Antibody Fv variants against a bacterial 4Fe-4S ferredoxin-type protein

Target, a bacterial 4Fe-4S ferredoxin-type domain-containing protein: MAAKGRITVNEAYCKSCGLCVAACPKHVLRISDHLNARGYRPSEQFTEGCIACSMCAMSCPDACIEVYRIKED

Starting Fv: VH: QITLKESGPTLVKPTQTLTLTCTFSGFSLSTYGAEVSWIRQPPGKALEWLASIHSLGFEYNNPSLKSRLTVTKDTSKNQVVLTMTNMDPVDTATYYCARLGNTLQGGTAFDIWGQGTLVTVSS VL: DIQMTQSPSSLSTSVGDRVTITCRASQDIYDVLAWYQQKPGKAPKLLIYAADRLESGVASRFSGSGSGTDFTFTISSLQPEDVATYFCQQGRDLPLTFGQGTKLEIK

Structure prediction before any mutation:
């Protein structure tokens, strides 16, 4: 049984490189339609299914992704 | 030019193990985020996703068939191999390998498909 | 599992007509829906991804719309080469699932 996870993106620093999207094995990330203050479209988690593998965070060259493990009873 | 091609036996007897190889060119599974999937189509029926393998080594199998499926990759040969145990006549289908495409908007869609290979399971 | 239901199962119409095919998901799939064309004996060809985005090299007469659970595929003016079966596919969640198909024919 895979762990449940949640992903947060510090949108101010994301430069829309797409590496996190490509790295996610559960395909829960996308490049959003909105712009951050620097004119980039930040990535976001758009659906459930994160397994807290942290591949997205490890792939981010701007270190703007954090992955949280959700404890289930 | 990106291509995928399925190879393996076209006739299998019930209970035997099917092994299919997808050989591709024009991309590599060493490319960051590359993913190849196996999908089958019984004659006149809907497509059914079987398994996927990601460049980072993640493997996913359809839960309805999980105990029967193994997917492996050989990056140096540009190959992905599907093994499916205990074949039955209901498994008669055309088997395709396909590449994951257009993922920046999220989710999974397949932009390049092999030609498919018909596998008949019959005594 | 997310079930995909297409309507109609078959359709016969004339060259130049507008064709509409619908697809319904049993759960919210946001916009994560693809449309494929499949001719007899051939592999599926991706036409539309992300519900409304046209795949590179695909004719502009093909379009898609919708979000959530209800999706529509449209051919603005049917051409003879468009005779095929059309499938939707949800890409949100595993297992990936496909609609049963709509067979399109010319009268």
């Amino acid at each position: 049984m895979a762990a449940k996870g949640r992903i947060t993106v510090n949108e101010a620093y994301c430069k829309s490189c797409g590496l996190c999207v490509a790295a996610c094995p559960k395909h829960v990330l996308r490049i959003s339609d909105h712009l951050n203050a620097r004119g980039y479209r930040p990535s976001e988690q758009f659906t459930e299914g994160c397994i807290a593998c942290s591949m997205c965070a490890m792939s981010c060259p701007d270190a703007c992704i954090e992955v949280y493990r959700i404890k289930e009873d | 030019q990106i291509t995928l091609k399925e190879s393996g036996p076209t006739l299998v007897k019930p209970t035997q193990t099917l092994t299919l190889t997808c050989t591709f060119s024009g991309f590599s599974l060493s490319t960051y985020g590359a993913e190849v999937s196996w999908i089958r189509q019984p004659p006149g029926k809907a497509l059914e996703w079987l398994a996927s393998i990601h460049s980072l080594g993640f493997e996913y199998n359809n839960p309805s068939l999980k105990s029967r499926l193994t997917v492996t990759k050989d990056t140096s040969k540009n190959q992905v191999v599907l093994t499916m145990t205990n074949m039955d006549p209901v498994d008669t289908a055309t088997y395709y390998c396909a590449r994951l495409g257009n993922t920046l908007q999220g989710g999974t869609a397949f932009d390049i498909w092999g030609q498919g290979t018909l596998v008949t399971v019959s005594s | 599992d997310i079930q995909m239901t297409q309507s109609p199962s078959s359709l016969s119409t004339s060259v130049g007509d507008r064709v509409t095919i619908t697809c319904r998901a049993s759960q919210d799939i946001y916009d994560v829906l693809a449309w494929y064309q499949q001719k007899p004996g051939k592999a599926p060809k991706l036409l539309i991804y992300a519900a409304d985005r046209l795949e590179s090299g695909v004719a502009s007469r093909f379009s898609g719309s919708g979000s959530g659970t209800d999706f529509t595929f449209t051919i603005s003016s049917l051409q003879p080469e468009d005779v095929a079966t059309y499938f939707c596919q949800q890409g949100r969640d595993l297992p990936l699932t496909f609609g049963q198909g709509t067979k399109l024919e010319i009268k």

The site took in a short target helix (Leu19 to Ala23), the following loop (Pro25, Lys26, His27), a strand carrying Arg30 and Ile31, and Phe46, Thr47, Met55 and Ser59. Binder residues are marked HC (heavy chain) or LC (light chain) and numbered sequentially along each chain. All structures and outcomes were computed predictions, and none was tested by experiment. Each mutant was built on, and compared with, the best design so far, called the parent sequence.

1. With aspartate in place of HC Glu35, the complex was predicted to be less stable. This CDR-H1 glutamate had hydrogen-bonded to target His27, and the mutant could not be placed reliably. Aspartate keeps the charge but is one methylene shorter, which suggested that reach mattered.

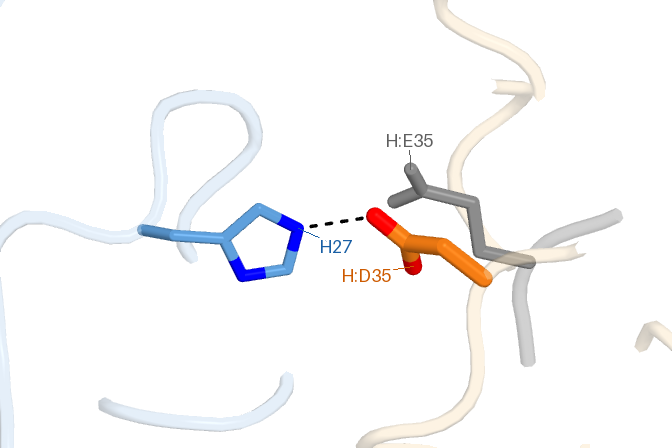
Aspartate in place of HC Glu35 near target His27, with the old side chain gray, the new one orange and the target blue. Throughout, dashed lines are the polar contacts of just the one model drawn; only those that persist from model to model count as bonds in the text.

2. With threonine in place of HC Glu35, the binder was expected to grip far more loosely than the parent sequence. No dependable binding geometry emerged. Threonine is both short and neutral, so it probably offered target His27 even less than aspartate had.

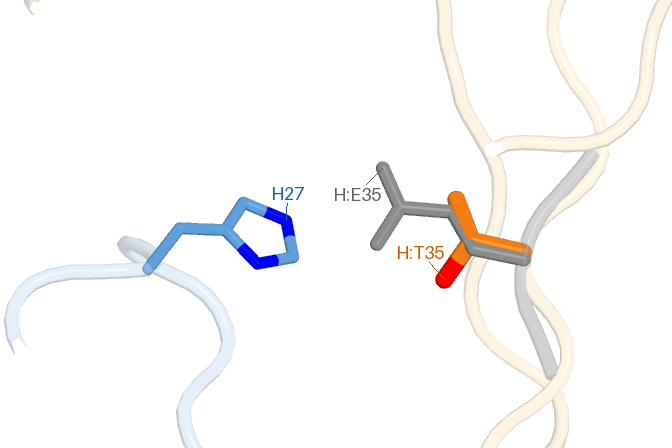
Threonine in place of HC Glu35, overlaid on the parent pose beside target His27.

3. Phenylalanine in place of HC Leu104 underperformed the parent sequence in the prediction. The CDR-H3 leucine had rested against target Ile31, with a hydrogen bond joining their backbones. The mutant's placement was uncertain, but a rigid ring may have fitted poorly beside the strand.

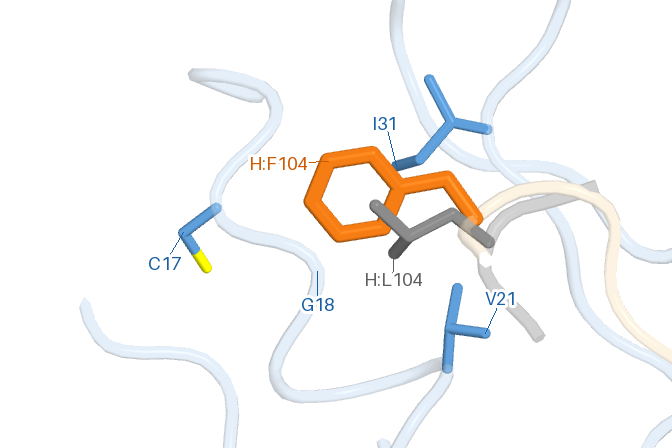
Phenylalanine in place of HC Leu104, with target Cys17, Gly18, Val21 and Ile31.

4. The mutant with aspartate in place of LC Tyr30 showed reduced predicted binding. The CDR-L1 tyrosine had lain against target Phe46 and Thr47. No trustworthy structure resulted, though a small carboxylate would be a poor substitute for a ring covering that partly nonpolar patch.

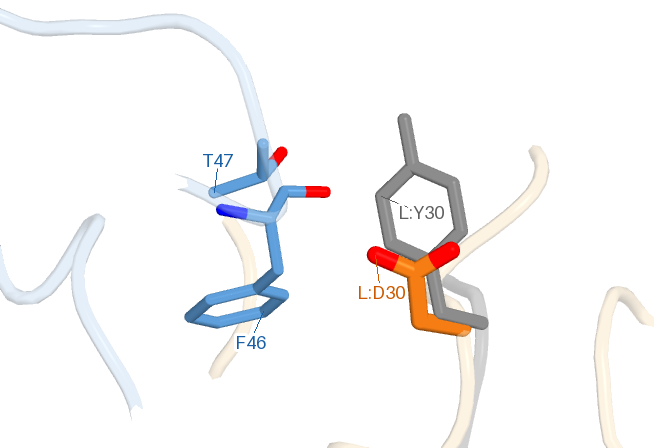
Aspartate in place of LC Tyr30, overlaid on the parent pose with target Phe46 and Thr47.

5. Phenylalanine in place of HC Leu56 was expected to improve binding. Both residues touched target Ala23 and Met55 from CDR-H2, and the broader ring probably covered this nonpolar surface better. Elsewhere, HC Tyr32 gained a hydrogen bond to the backbone of target Leu19, while LC Arg53 lost its salt bridge to target Asp33. The change was carried forward.

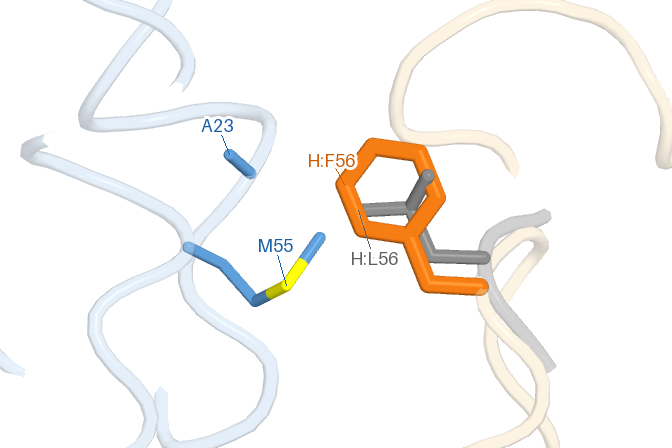
Phenylalanine in place of HC Leu56, with target Ala23 and Met55.

6. With tryptophan in place of HC Leu104, the modelled complex was less stable. In the new parent sequence, leucine contacted target Val21 and Ile31. Tryptophan kept the backbone hydrogen bond to Ile31 but lost both packing contacts, again suggesting that an aromatic ring was the wrong shape here.

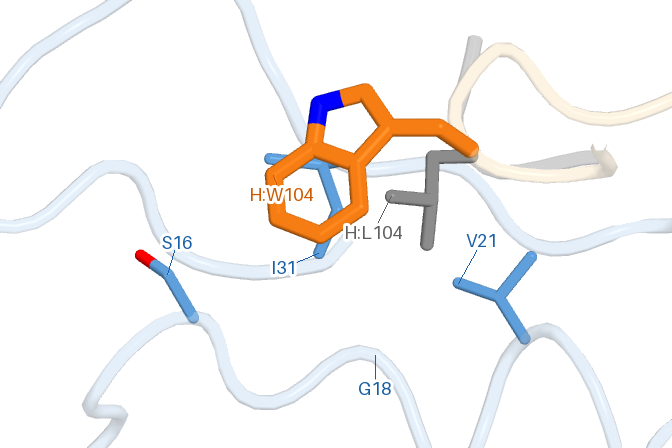
Tryptophan in place of HC Leu104, with target Ser16, Gly18, Val21 and Ile31.

7. With leucine in place of HC Gly107, the predicted grip was looser than that of the parent sequence. This CDR-H3 glycine had only grazed target His27 and Phe46, and leucine found no consistent partner. HC Leu104 lost its backbone bond to target Ile31 and met target Gly18 and Leu19, while HC Tyr32 and HC His54 lost some packing. The added side chain seemed to displace the loop.

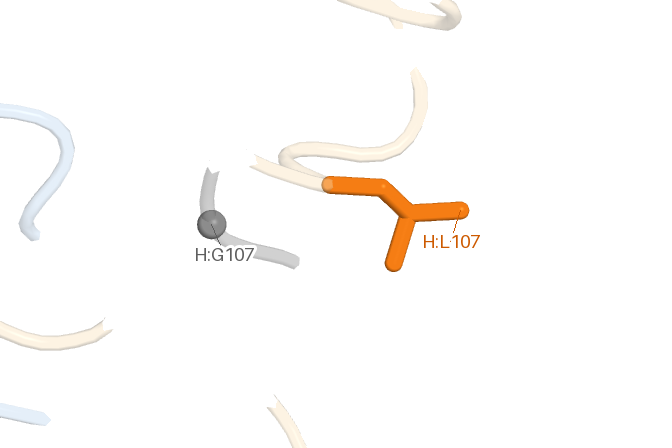
Leucine in place of HC Gly107, with the parent binder overlaid on the new pose and no target residue close enough to draw.

8. Proline in place of HC Tyr60 roughly matched the parent sequence in predicted binding. The CDR-H2 tyrosine had leaned on target Pro25 and Lys26, whereas proline made no lasting contact. HC Tyr32 also lost its contact with target Ala23, and LC Asp31 its salt bridge to target Arg30. The contacts did not explain why these losses cost so little. Tyrosine was retained.

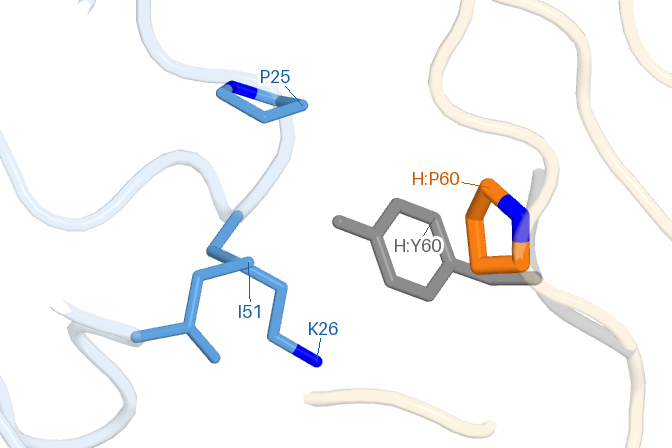
Proline in place of HC Tyr60, with target Pro25, Lys26 and Ile51.

9. The mutant with glycine in place of HC Leu104 showed greatly reduced predicted binding. It had no well-defined position on the target. Glycine removed the side chain that had met target Val21 and Ile31, and its flexibility may also have undermined the backbone pairing.

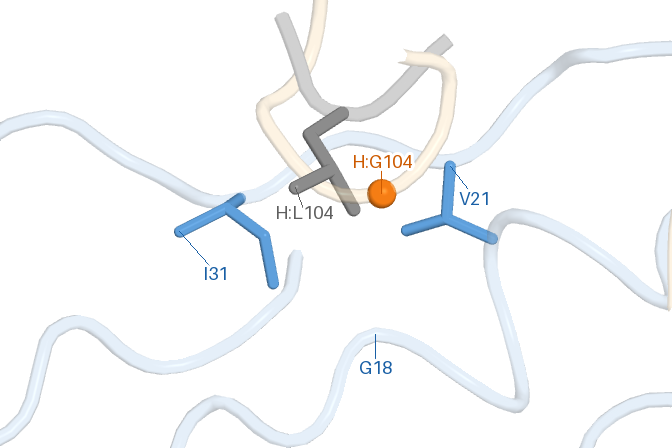
Glycine in place of HC Leu104, with target Gly18, Val21 and Ile31.

10. Tyrosine in place of HC Thr108 was expected to strengthen binding. The CDR-H3 threonine had scarcely reached target His27, but tyrosine lay against it and hydrogen-bonded to the backbone of target Pro25. His27 also gained packing from HC Leu100 and a backbone-to-backbone bond with HC Gly107, although HC His54 lost contact with Pro25. Better enclosure of the histidine was a likely reason for the gain, and the change joined the parent sequence.

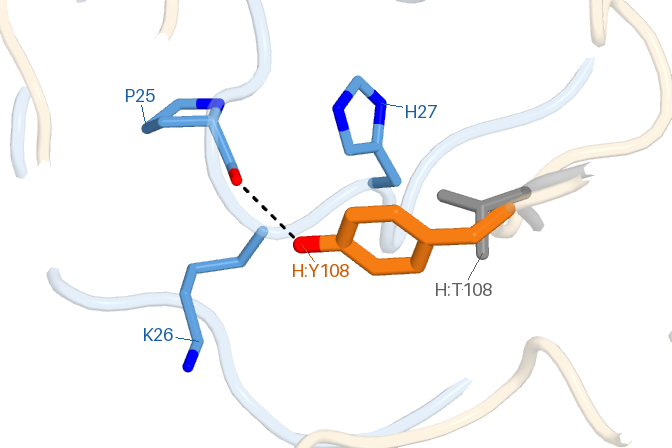
Tyrosine in place of HC Thr108, with target Pro25, Lys26 and His27.

11. With phenylalanine in place of HC Tyr60, the complex was computed to be more stable. The ring kept its contacts with target Pro25 and Lys26 and added target Ile51. Removing the hydroxyl may have let it settle against that nonpolar side chain. This change was also kept.

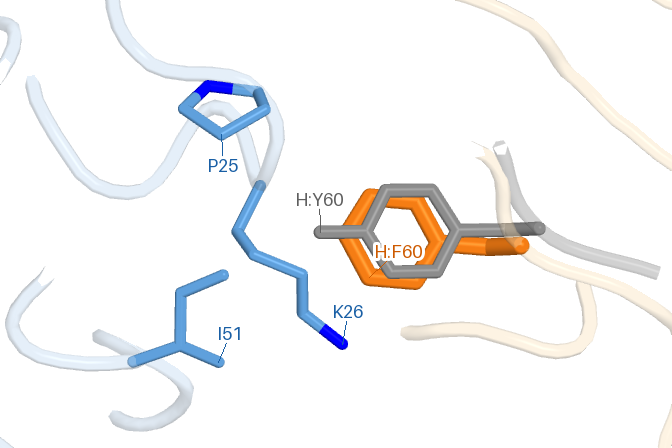
Phenylalanine in place of HC Tyr60, with target Pro25, Lys26 and Ile51.

12. With arginine in place of HC Phe60, the binder was predicted to hold the target far more loosely than the parent sequence did. No credible arrangement replaced the ring's packing with target Pro25, Lys26 and Ile51. Since proline had been tolerated earlier, losing the ring seemed an incomplete explanation. A positive charge beside Lys26, in otherwise nonpolar surroundings, was the likelier problem.

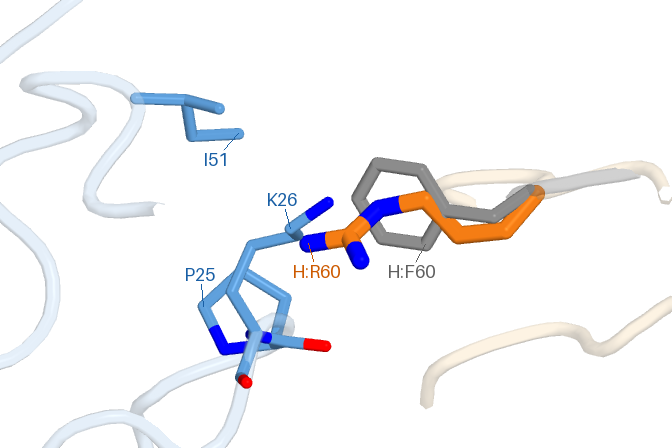
Arginine in place of HC Phe60, overlaid on the parent pose with target Pro25, Lys26 and Ile51.

13. Histidine in place of LC Asp31 came out about level with the parent sequence in the prediction. By this stage the CDR-L1 aspartate only brushed target Arg30. Histidine lay against target Arg30 and Phe46, but the added contact brought no evident benefit and the change was not kept.

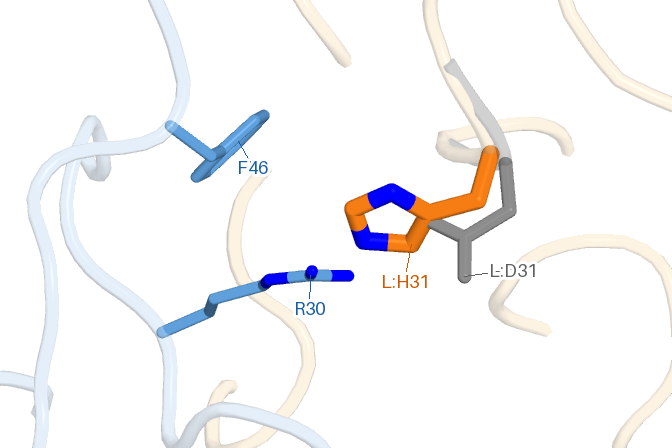
Histidine in place of LC Asp31, with target Arg30 and Phe46.

14. The mutant with leucine in place of HC Gly107, now built on the updated parent sequence, showed sharply reduced predicted binding. Glycine's backbone bond to target His27 disappeared, and leucine made no stable contact. HC Leu100 left His27, HC Leu104 moved from target Ile31 to Gly18 and Leu19, and HC Thr103 met target Ala22. The shift resembled that in mutant 7 and perhaps cost more because the loop now had more to lose.

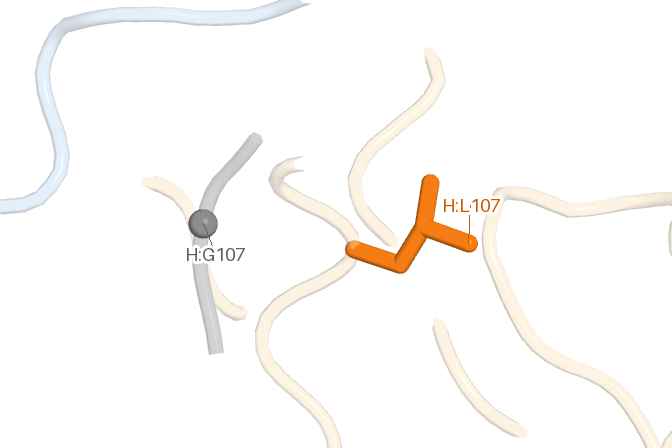
Leucine in place of HC Gly107, with the parent binder overlaid on the new pose and no target residue within drawing range.

15. Tyrosine in place of HC His54 was expected to weaken binding severely. The CDR-H2 histidine had hydrogen-bonded to the backbone of target Ala22 and touched target Ala23 and Pro25. Tyrosine kept these contacts, adding a bond to the Ala23 backbone and packing against target Cys24. However, HC Tyr32 lost its hydrogen bonds to target Ser59 and the Leu19 backbone, so the larger ring may have gained contact at its neighbour's expense.

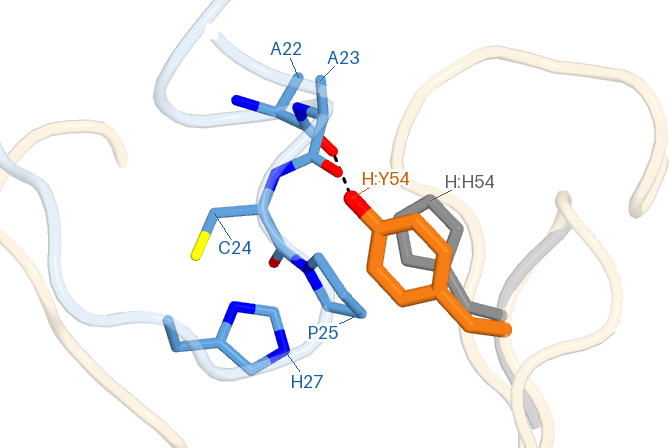
Tyrosine in place of HC His54, with target Ala22, Ala23, Cys24, Pro25 and His27.

16. With glutamine in place of LC Asp31, the modelled complex was about equally stable. The marginal contact with target Arg30 gave way to no persistent contact. Together with the histidine result, this suggested that the position contributed little, and aspartate stayed.

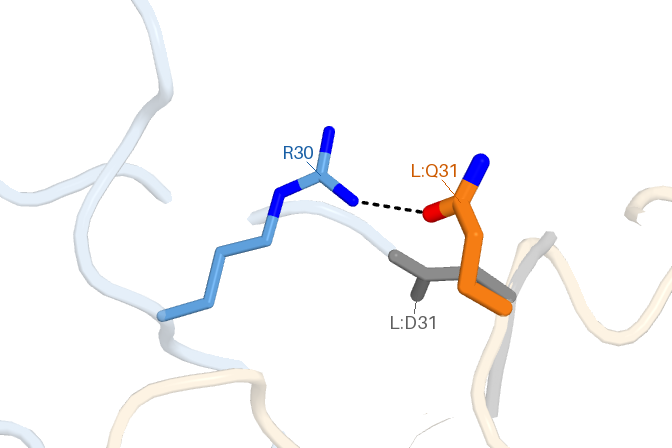
Glutamine in place of LC Asp31, with target Arg30.

17. With valine in place of HC Leu100, the expected grip was about as tight as that of the parent sequence. The shorter CDR-H3 side chain only skimmed target His27, where leucine had packed. HC Gly107 gained a hydrogen bond from its backbone to His27, which may have compensated. Leucine was retained.

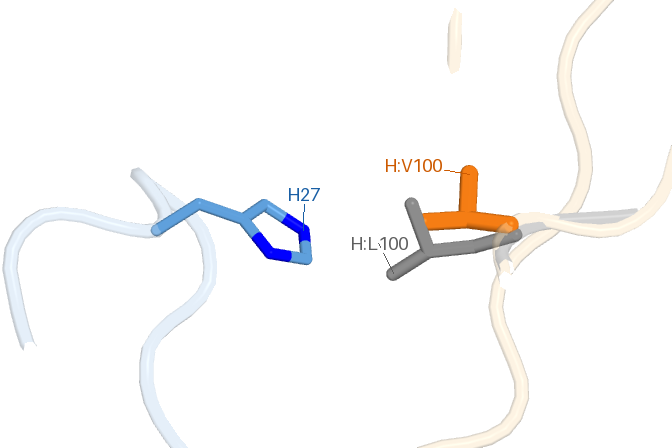
Valine in place of HC Leu100, with target His27.

18. Isoleucine in place of HC Tyr108 was predicted to perform about as well as the parent sequence. It still lay against target His27, but the hydrogen bond to target Pro25 was lost, as was the backbone bond between HC Gly107 and His27. Covering the histidine therefore seemed more important than either bond. Tyrosine stayed.

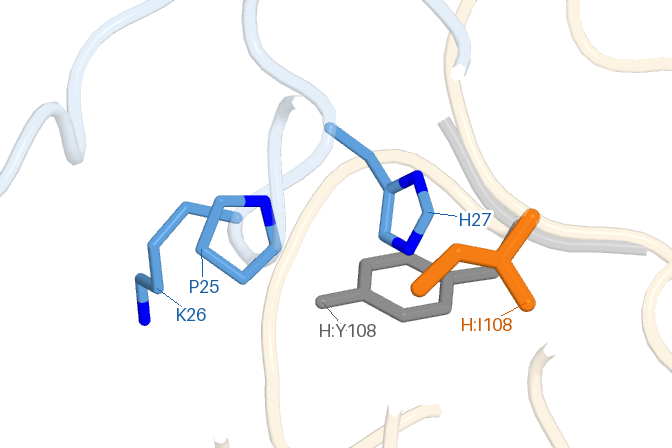
Isoleucine in place of HC Tyr108, with target Pro25, Lys26 and His27.

The best design overall was mutant 11, which carried phenylalanine in place of HC Leu56, phenylalanine in place of HC Tyr60 and tyrosine in place of HC Thr108. It was predicted to bind far better than the starting Fv, with moderate confidence in the modelled interface.

Final Fv: VH: QITLKESGPTLVKPTQTLTLTCTFSGFSLSTYGAEVSWIRQPPGKALEWLASIHSFGFEFNNPSLKSRLTVTKDTSKNQVVLTMTNMDPVDTATYYCARLGNTLQGGYAFDIWGQGTLVTVSS VL: DIQMTQSPSSLSTSVGDRVTITCRASQDIYDVLAWYQQKPGKAPKLLIYAADRLESGVASRFSGSGSGTDFTFTISSLQPEDVATYFCQQGRDLPLTFGQGTKLEIK

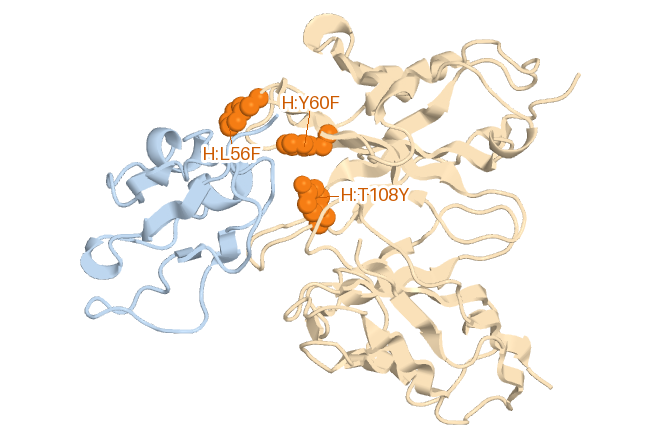
The whole final complex, with the target pale blue, the binder pale orange and the side chains that differ from the start as orange spheres.

Overall, the predictions favored a binder that surrounded target His27 and covered the nonpolar surface nearby. His27 was best served by the reach of glutamate at HC 35 and a sizeable packing residue, tyrosine or isoleucine, at HC 108. Phenylalanines at HC 56 and HC 60, flanking the untested HC Phe58, suited target Ala23, Pro25, Ile51 and Met55. Leucine at HC 104 and glycine at HC 107 supported the pairing with target Ile31. Histidine was preferred at HC 54, against the target helix, and tyrosine at LC 30, over target Phe46 and Thr47. LC 31 tolerated both changes tried, and HC 100 accepted valine.

The predictions disfavored shorter side chains at HC 35, aromatic rings or glycine at HC 104, bulk at HC 107, a larger ring at HC 54, and charge on the packing surfaces, as with arginine at HC 60 or aspartate at LC 30.